User: Hemoglobin from Cytophagales, possibly just one domain of it, offers a mixed surface. Greasy side chains lie among polar and charged ones, beside a loop that contains glycine. A binder must cover the grease without leaving the polar groups unsatisfied. Here are the sequences.
Target: MTPDQIRIVKLSWSSYRNVDPALLGEVFYSKLFLEYPSMQSLFKAPIEQQYKKLVEMLNIMVARLDRQAEVLNLIEQLGTRHQQYGVKPEHYFAMGKVLLWTLKSGLGDRWTNEIEMAWMAVYELYATCMMLAK
Starting binder: NKKIKEFEEILEELEEREKELEKKLKELEEELAEAKDPEDKEKVKFRIRLVRIVIIVLRKRRKKVKKALKRAKRKSR

Predicted structure:
């Protein structure tokens, strides 16, 4: 990722920092289960517990984009937990598409190609690290 | 029958959540109409947008679950 892409991600994410995290999580998971119904079985606990956890993890990942070593342990732990739940590479692809859709939908006309490219780069970086965790 | 029960439970949850969000949307619209500070107005507008997105998505999911339930009932015979 370039320094400009890091800046773009941090600025675009700032619009979501003061939103109810449960609501943003609900947008993501509702869309995920609309497009990928089979993924619902990967989540054993009530899905509402995941809404805030998604936003909390995004906050940490975005805040540390310029110091990725500080979050590497968290990323590896998250990847290991995903594997224990049966998360596969195609699931990461699905989650990435839904995440970008979620952010685009919330920002509306403020969503640009530069924002999309930057978020794709962030997601690919962290998803690759999670898939390589064992 | 196990799949049928699972689909019925999902459908019930989706219908209940949709009703809750429609109530929340009305409350937010009232909050927007009464807001005086521009910053507060923009925060409420953003929440309204997200709530509307979830309602649309839940309606689509409910339709898909209804279709899946119908197929499951035919195959159980």
């Amino acid at each position: 990722m370039t320094p400009d892409q890091i800046r773009i991600v941090k600025l675009s994410w700032s619009s979501y920092r003061n939103v109810d995290p449960a609501l943003l999580g609900e947008v993501f998971y509702s869309k995920l289960f609309l497009e990928y119904p089979s993924m619902q079985s990967l989540f054993k606990a009530p899905i509402e517990q995941q809404y805030k956890k998604l936003v909390e993890m995004l906050n940490i990942m975005v805040a540390r984009l310029d110091r990725q070593a500080e979050v590497l342990n968290l990323i590896e732990q998250l990847g290991t937990r995903h594997q224990q739940y049966g998360v596969k590479p195609e699931h990461y692809f699905a989650m990435g598409k839904v995440l970008l859709w979620t952010l685009k939908s919330g920002l509306g006309d403020r969503w640009t190609n530069e924002i999309e490219m930057a978020w794709m780069a962030v997601y690919e970086l962290y998803a690759t690290c999670m898939m390589l965790a064992k | 029958n196990k799949k049928i029960k699972e689909f019925e439970e999902i459908l019930e949850e989706l219908e209940e959540r949709e009703k809750e969000l429609e109530k929340k949307l009305k409350e937010l619209e009232e909050e927007l109409a009464e807001a005086k500070d521009p910053e507060d107005k923009e925060k409420v507008k953003f929440r309204i947008r997200l709530v509307r997105i979830v309602i649309i998505v839940l309606r689509k999911r409910r339709k898909k679950v209804k279709k899946a339930l119908k197929r499951a009932k035919r195959k159980s015979r």
How does this 77-residue minibinder approach the site?

Reply: Mostly through its second helix. Binder Leu50, Val54 and Val57 cover greasy target residues Val19, Leu23, Val27 and Leu34, while binder Arg49 hydrogen-bonds to the backbone of target Gly106. From the first helix, binder Arg17 forms a salt bridge with target Glu26. All the structures and binding effects discussed here are computed predictions, not measurements. Each candidate is compared with the parent sequence, meaning the best design so far.

User: The first candidate puts lysine in place of Ile10, on helix 1, and serine in place of Arg47, on helix 2. Ile10 only grazes target Gln40, and Arg47 only grazes Leu23. What happens?

Reply: The pair is expected to enhance affinity, so it becomes the parent sequence. Lys10 still just reaches Gln40, and Ser47 lightly touches Val19 and Leu23. Binder Lys43 now packs against target Asn18. Perhaps the smaller serine sits more easily beside those greasy residues, but the two mutations aren't separated.

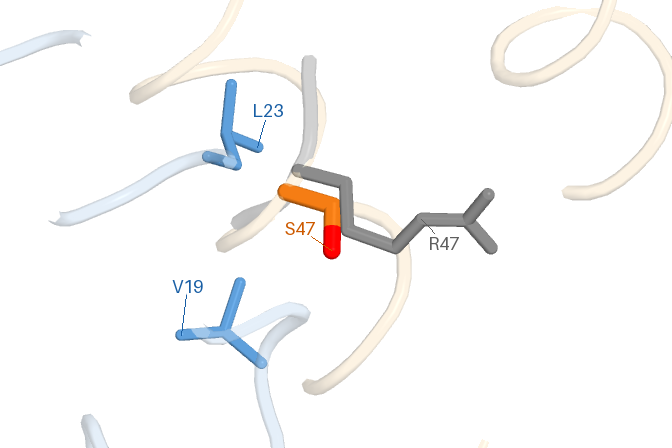
Serine in place of Arg47 near target Val19 and Leu23, with the old side chain gray, the new one orange and the target blue. These views use one predicted model apiece and draw its polar contacts as dashes; a bond that most other predictions lack is treated as absent in the text.

User: Next, arginine in place of Lys43 and tryptophan in place of Arg61, both on helix 2. Lys43 packs against target Asn18; Arg61 lies on Ser30 and Leu34. Does the aromatic ring help?

Reply: The modelled interaction is essentially unchanged, and the parent sequence stays. Arg43 keeps the Asn18 contact, while Trp61 covers Phe33 and Leu34 instead of Ser30 and Leu34. One contact seems simply to be traded for another.

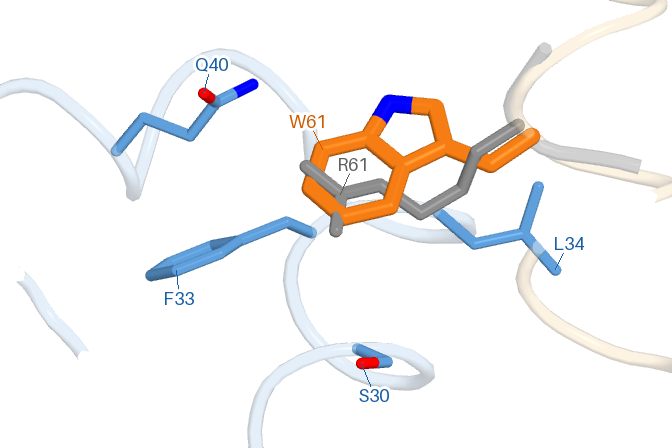
Tryptophan in place of Arg61, with target Ser30, Phe33, Leu34 and Gln40.

User: What about alanine in place of Phe46 and proline in place of Arg61? Phe46 packs on target Ser15, Tyr16, Val19 and Gly106, and Arg61 still rests on Ser30 and Leu34.

Reply: This candidate is predicted to impair binding severely, and it is dropped. Ala46 only brushes Val19 and Gly106, and Pro61 only brushes Leu34. Binder Lys64 also loses its hydrogen bond to the backbone of Leu34. Proline tends to disrupt helices, which may be the larger problem, though the pair can't be untangled.

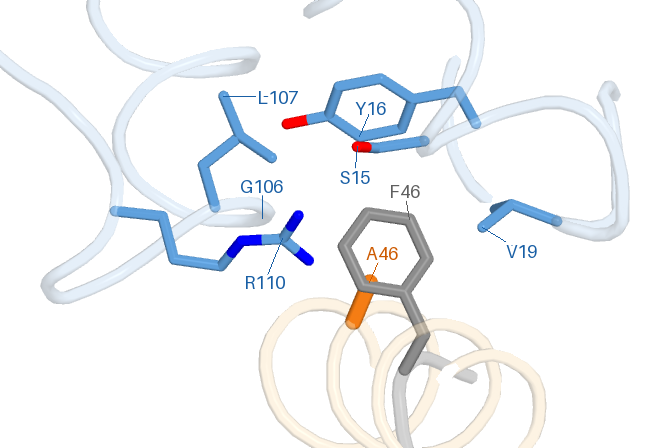
Alanine in place of Phe46, with target Ser15, Tyr16, Val19, Gly106, Leu107 and Arg110.

User: Now four mutations on helix 2: lysine in place of Arg49, asparagine in place of Val57, tyrosine in place of Leu58 and glutamine in place of Arg61. Arg49 bonds to the backbone of target Gly106, Val57 packs on Ser30 and Leu34, Leu58 grazes Glu26 and Ser30, and Arg61 covers Ser30 and Leu34.

Reply: The modelled interface improves, and all four carry forward into the parent sequence. Lys49 keeps the Gly106 bond. Asn57 hydrogen-bonds to Ser30 and packs on Lys31, Tyr58 hydrogen-bonds to Glu26, and Gln61 bonds to the backbone of Ser30 while covering Phe33 and Leu34. Likely, polar side chains suit this polar stretch, but no single mutation can claim the gain.

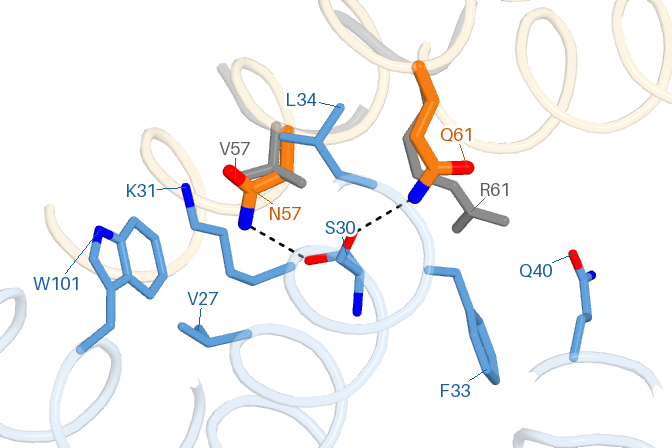
Asparagine in place of Val57 and glutamine in place of Arg61, with target Val27, Ser30, Lys31, Phe33, Leu34, Gln40 and Trp101.

User: Suppose helix 1 takes arginine in place of Lys10, tyrosine in place of Arg17 and phenylalanine in place of Leu21, while helix 2 takes leucine in place of Lys49. Lys10 now hydrogen-bonds to target Gln40, Arg17 pairs with Glu26, Leu21 grazes Glu26, and Lys49 holds the Gly106 backbone.

Reply: That set is expected to reduce affinity, so the parent sequence stands. Arg10 merely grazes Phe33 and Gln40, Tyr17 has no steady target contact, Phe21 packs on Glu26, and Leu49 packs on Gly106 without the hydrogen bond. The lost polar and charged contacts are a plausible shared cause.

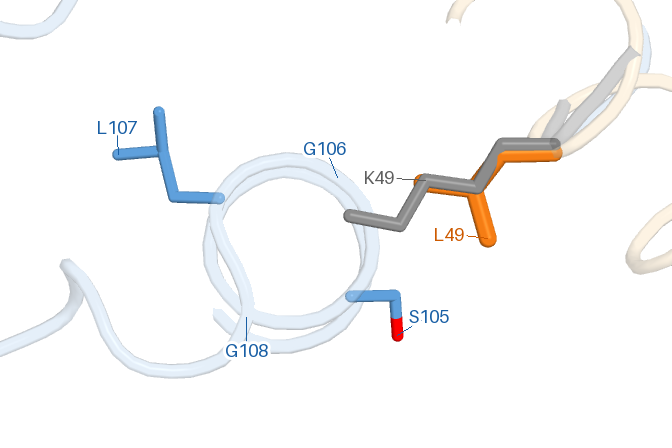
Leucine in place of Lys49, with target Ser105, Gly106, Leu107 and Gly108.

User: And a greasier helix 2: leucine in place of Ser47, isoleucine in place of Lys49, tyrosine in place of Val54 and tryptophan in place of Lys60? Ser47 grazes target Leu23, Lys49 bonds to Gly106, Val54 packs on Glu26 and Val27, and Lys60 packs on Leu34.

Reply: The modelled interaction gets much weaker, and none of the four is kept. The model finds no reliable placement for this candidate, so there are no new contacts to interpret. Added bulk may be hard to fit, but which mutation matters remains open.

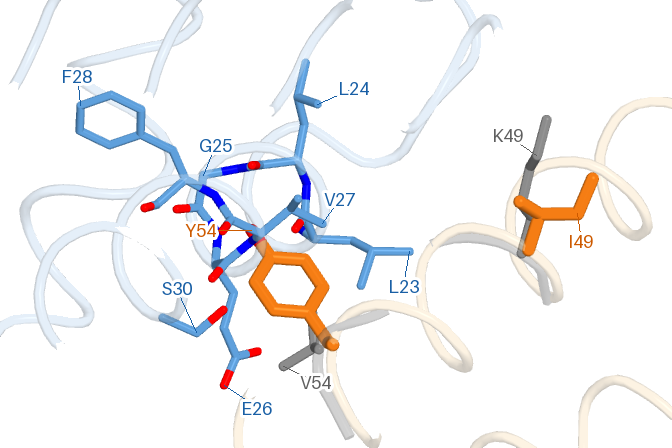
Isoleucine in place of Lys49 and tyrosine in place of Val54, laid onto the earlier design's pose near target Leu23, Leu24, Gly25, Glu26, Val27, Phe28 and Ser30.

User: Back to position 46: serine in place of Phe46, with arginine in place of Lys43. In the parent sequence, Phe46 packs on target Tyr16, Val19 and Gly106, and Lys43 on Asn18.

Reply: Predicted binding barely moves, so the parent sequence is retained. Arg43 still packs on Asn18, but Ser46 has no steady target contact. The contacts don't explain why losing the phenylalanine costs so little; perhaps its ring contributes less than its many neighbors suggest.

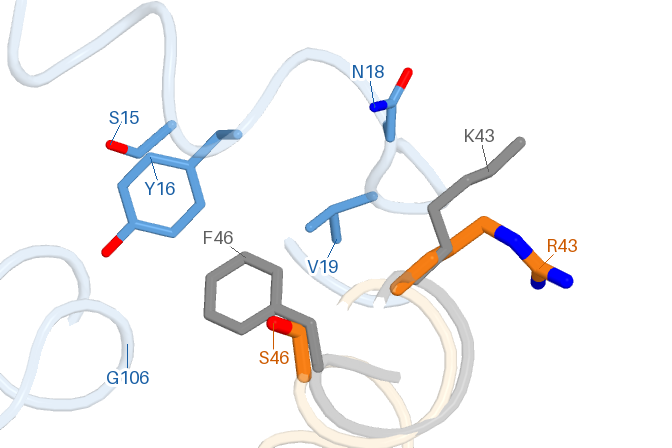
Serine in place of Phe46 and arginine in place of Lys43, with target Ser15, Tyr16, Asn18, Val19 and Gly106.

User: Could leucine in place of Asn57 and histidine in place of Tyr58 do better? Asn57 hydrogen-bonds to target Ser30 and packs on Lys31; Tyr58 hydrogen-bonds to Glu26 and packs on Ser30.

Reply: The modelled interface deteriorates, and the parent sequence stays. Leu57 reaches more of the target, packing on Val27, Ser30, Lys31 and Trp101, and His58 keeps the Glu26 hydrogen bond. Yet the bonds to Ser30 from positions 57 and 61 disappear, as does Lys10's to Gln40. Extra greasy contact probably doesn't repay those polar losses.

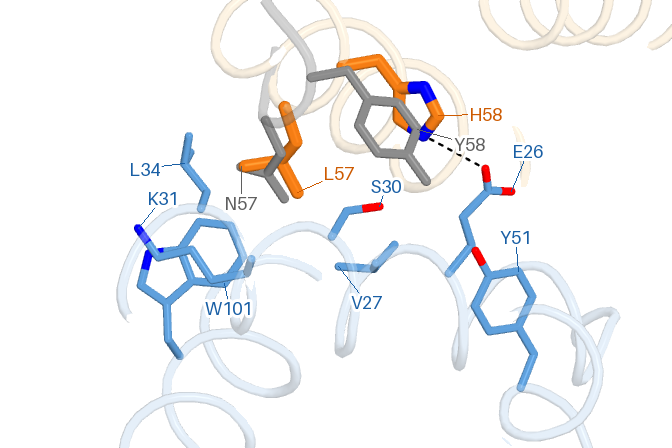
Leucine in place of Asn57 and histidine in place of Tyr58, with target Glu26, Val27, Ser30, Lys31, Leu34, Tyr51 and Trp101.

User: On helix 1, try glutamine in place of Lys10 and alanine in place of Glu27. Lys10 hydrogen-bonds to target Gln40; Glu27 has no steady target contact.

Reply: Affinity is expected to hold steady, leaving the parent sequence as it was. Gln10 only skims Gln40, and Ala27 touches nothing consistently. The Gln40 bond is probably a minor contributor.

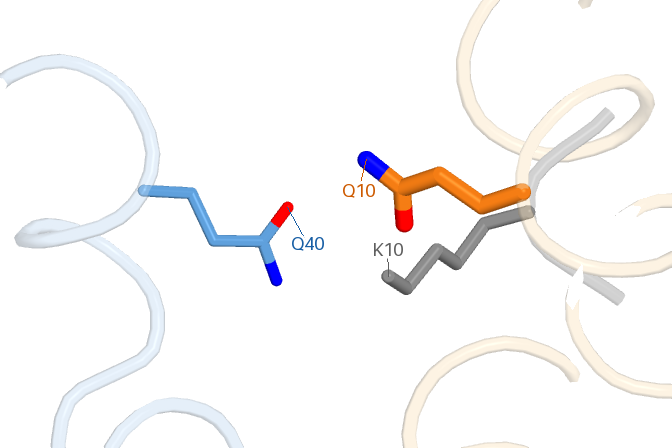
Glutamine in place of Lys10 near target Gln40.

User: What of methionine in place of Ile53 and glutamine in place of Lys64, on helix 2? Ile53 packs on target Trp101 and Ser105; Lys64 bonds to the backbone of Leu34 and also packs on that residue.

Reply: The pair is predicted to leave binding about level, so neither mutation is adopted. Met53 keeps both contacts, and Gln64 keeps the backbone bond but not the packing. Similar character at both positions may explain the tolerance.

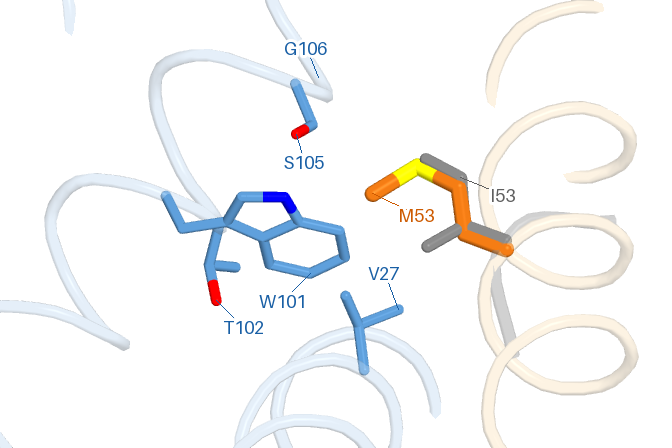
Methionine in place of Ile53, with target Val27, Trp101, Thr102, Ser105 and Gly106.

User: Then lysine in place of Leu21, on helix 1, and asparagine in place of Val51, on helix 2? Leu21 grazes target Glu26, while Val51 packs on Leu23.

Reply: No real change is predicted, and the parent sequence remains. Lys21 forms a salt bridge with Glu26, but Arg17 gives up its own there and pairs with target Glu48. Asn51 just touches Leu23. The new charge pairing may be offset by losses elsewhere.

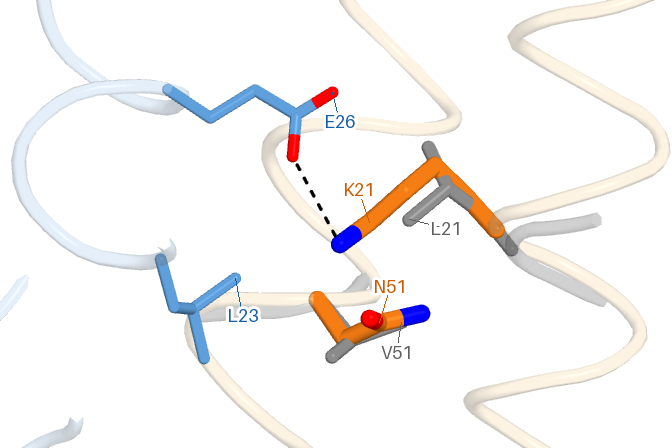
Lysine in place of Leu21 and asparagine in place of Val51, with target Leu23 and Glu26.

User: How about histidine in place of Val54 and tyrosine in place of Gln61? Val54 packs on target Glu26 and Val27; Gln61 bonds to the Ser30 backbone and covers Phe33 and Leu34.

Reply: This is predicted to impair binding badly, so the parent sequence is kept. Again no trustworthy pose emerges, and the contacts can't say why. A larger, polar histidine may suit the space beside Val27 poorly, but Tyr61 could equally be at fault.

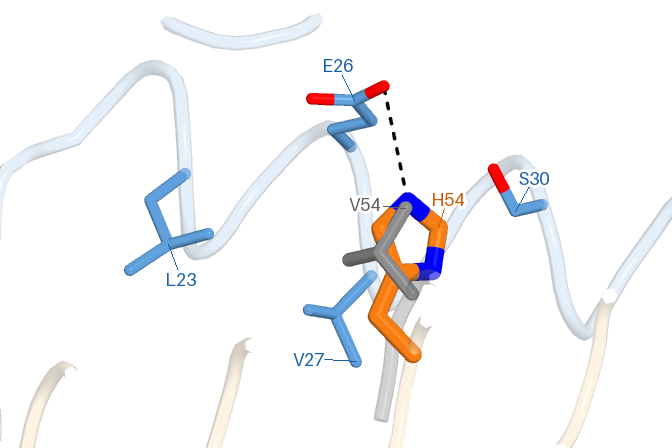
Histidine in place of Val54, with target Leu23, Glu26, Val27 and Ser30.

User: Consider isoleucine in place of Lys49 and phenylalanine in place of Tyr58. Lys49 bonds to the Gly106 backbone; Tyr58 hydrogen-bonds to target Glu26 and packs on it and Ser30.

Reply: The modelled interaction gets weaker, and the parent sequence stays. Ile49 only skims Ser105 and Gly106. Phe58 still packs on Glu26 and Ser30, without the hydrogen bond. Both new side chains are purely hydrocarbon and can't replace the lost bonds, a likely reason for the decline.

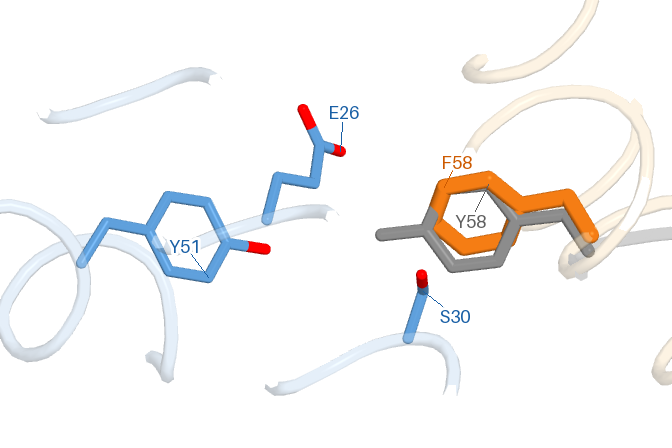
Phenylalanine in place of Tyr58, with target Glu26, Ser30 and Tyr51.

User: Next come leucine in place of Lys10, serine in place of Lys43, tryptophan in place of Ile53 and leucine in place of Asn57. The old residues meet target Gln40, Asn18, Trp101 with Ser105, and Ser30 with Lys31, respectively.

Reply: A large loss of affinity is expected, and the parent sequence holds. Leu10 loses Gln40, Ser43 grazes Asn18, Trp53 keeps its contacts, and Leu57 packs on Ser30, Lys31 and Trp101. Binder Glu42 gains a salt bridge with target Arg110, but Gln61 loses its bond to Ser30. Fewer polar contacts around Ser30 may contribute; the blame can't be divided.

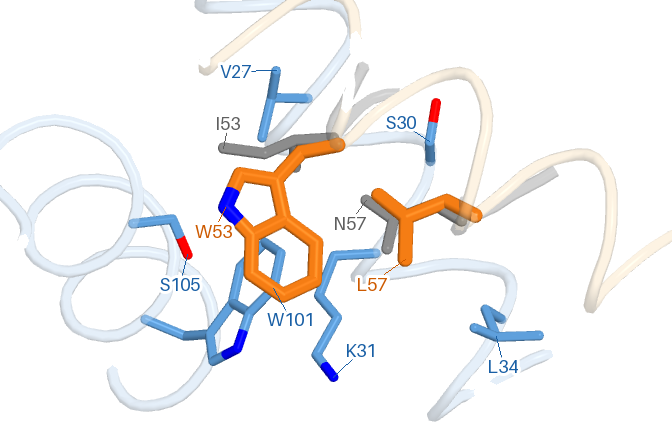
Leucine in place of Asn57 and tryptophan in place of Ile53, with target Val27, Ser30, Lys31, Leu34, Trp101 and Ser105.

User: What if helix 2 takes glutamate in place of Lys49, phenylalanine in place of Leu50, alanine in place of Ile53 and isoleucine in place of Val54? Lys49 bonds to Gly106, Leu50 packs on target Val19, Leu23 and Val27, Ile53 on Trp101 and Ser105, and Val54 on Glu26 and Val27.

Reply: The modelled interface deteriorates, so the parent sequence is unchanged. Phe50 spreads over Tyr16, Val19, Leu24, Val27 and Gly106, and Ile54 keeps Val54's contacts. Glu49 and Ala53, however, have no steady target contact. Those two gaps may outweigh the phenylalanine's wider reach.

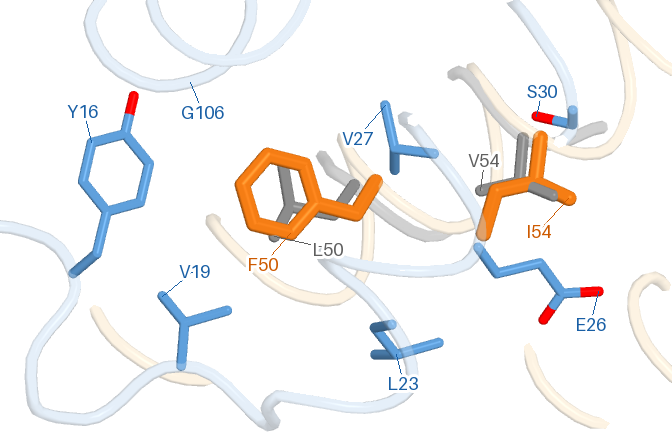
Phenylalanine in place of Leu50 and isoleucine in place of Val54, with target Tyr16, Val19, Leu23, Glu26, Val27, Ser30 and Gly106.

User: And valine in place of Leu50 with tyrosine in place of Val54? Leu50 covers target Val19, Leu23 and Val27; Val54 packs on Glu26 and Val27.

Reply: The pair is predicted to impair binding drastically, and the parent sequence stays. The model gives no dependable pose, so the contacts offer no explanation. The changed sizes at two neighboring greasy contacts may fit poorly.

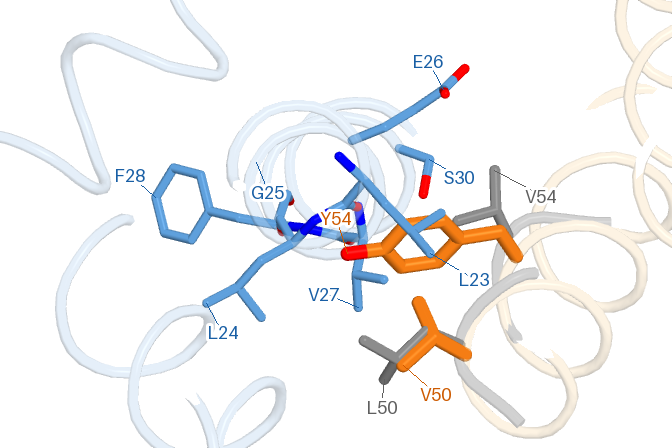
Tyrosine in place of Val54 and valine in place of Leu50, laid onto the earlier design's pose near target Leu23, Leu24, Gly25, Glu26, Val27, Phe28 and Ser30.

User: So which design leads overall?

Reply: The one carrying Lys10, Ser47, Lys49, Asn57, Tyr58 and Gln61, which is predicted to bind better than the starting binder.
Best design: NKKIKEFEEKLEELEEREKELEKKLKELEEELAEAKDPEDKEKVKFSIKLVRIVIINYRKQRKKVKKALKRAKRKSR

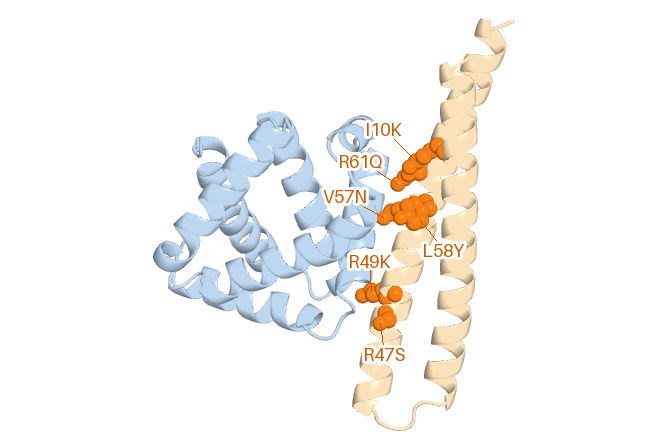
The whole complex, with the target pale blue, the binder pale orange and the side chains that differ from the start shown as orange spheres.

User: What does this target want from a binder?

Reply: The predictions favor a compact greasy core edged with polar groups. On the binder, keep Leu50 and Val54 against target Val19, Leu23 and Val27; every replacement tried there came in a candidate predicted to be weaker, always with other mutations. At position 53, isoleucine or methionine suits Trp101, while alanine and tryptophan appeared only in losing sets.

Around that core, favor a long, positively charged side chain at 49 to reach the Gly106 backbone; leucine, isoleucine and glutamate all came with losses. Favor asparagine at 57, tyrosine at 58 and glutamine at 61 for Ser30 and Glu26, and avoid leucine at 57 and proline at 61. Arg17 is worth keeping opposite Glu26, though its one replacement was not tested alone.

Other positions look more forgiving: 10 accepts lysine or glutamine, 43 lysine or arginine, 51 valine or asparagine, and 46 even serine. More contact is not automatically better here: greasy additions that cost polar bonds tend to be predicted as weaker.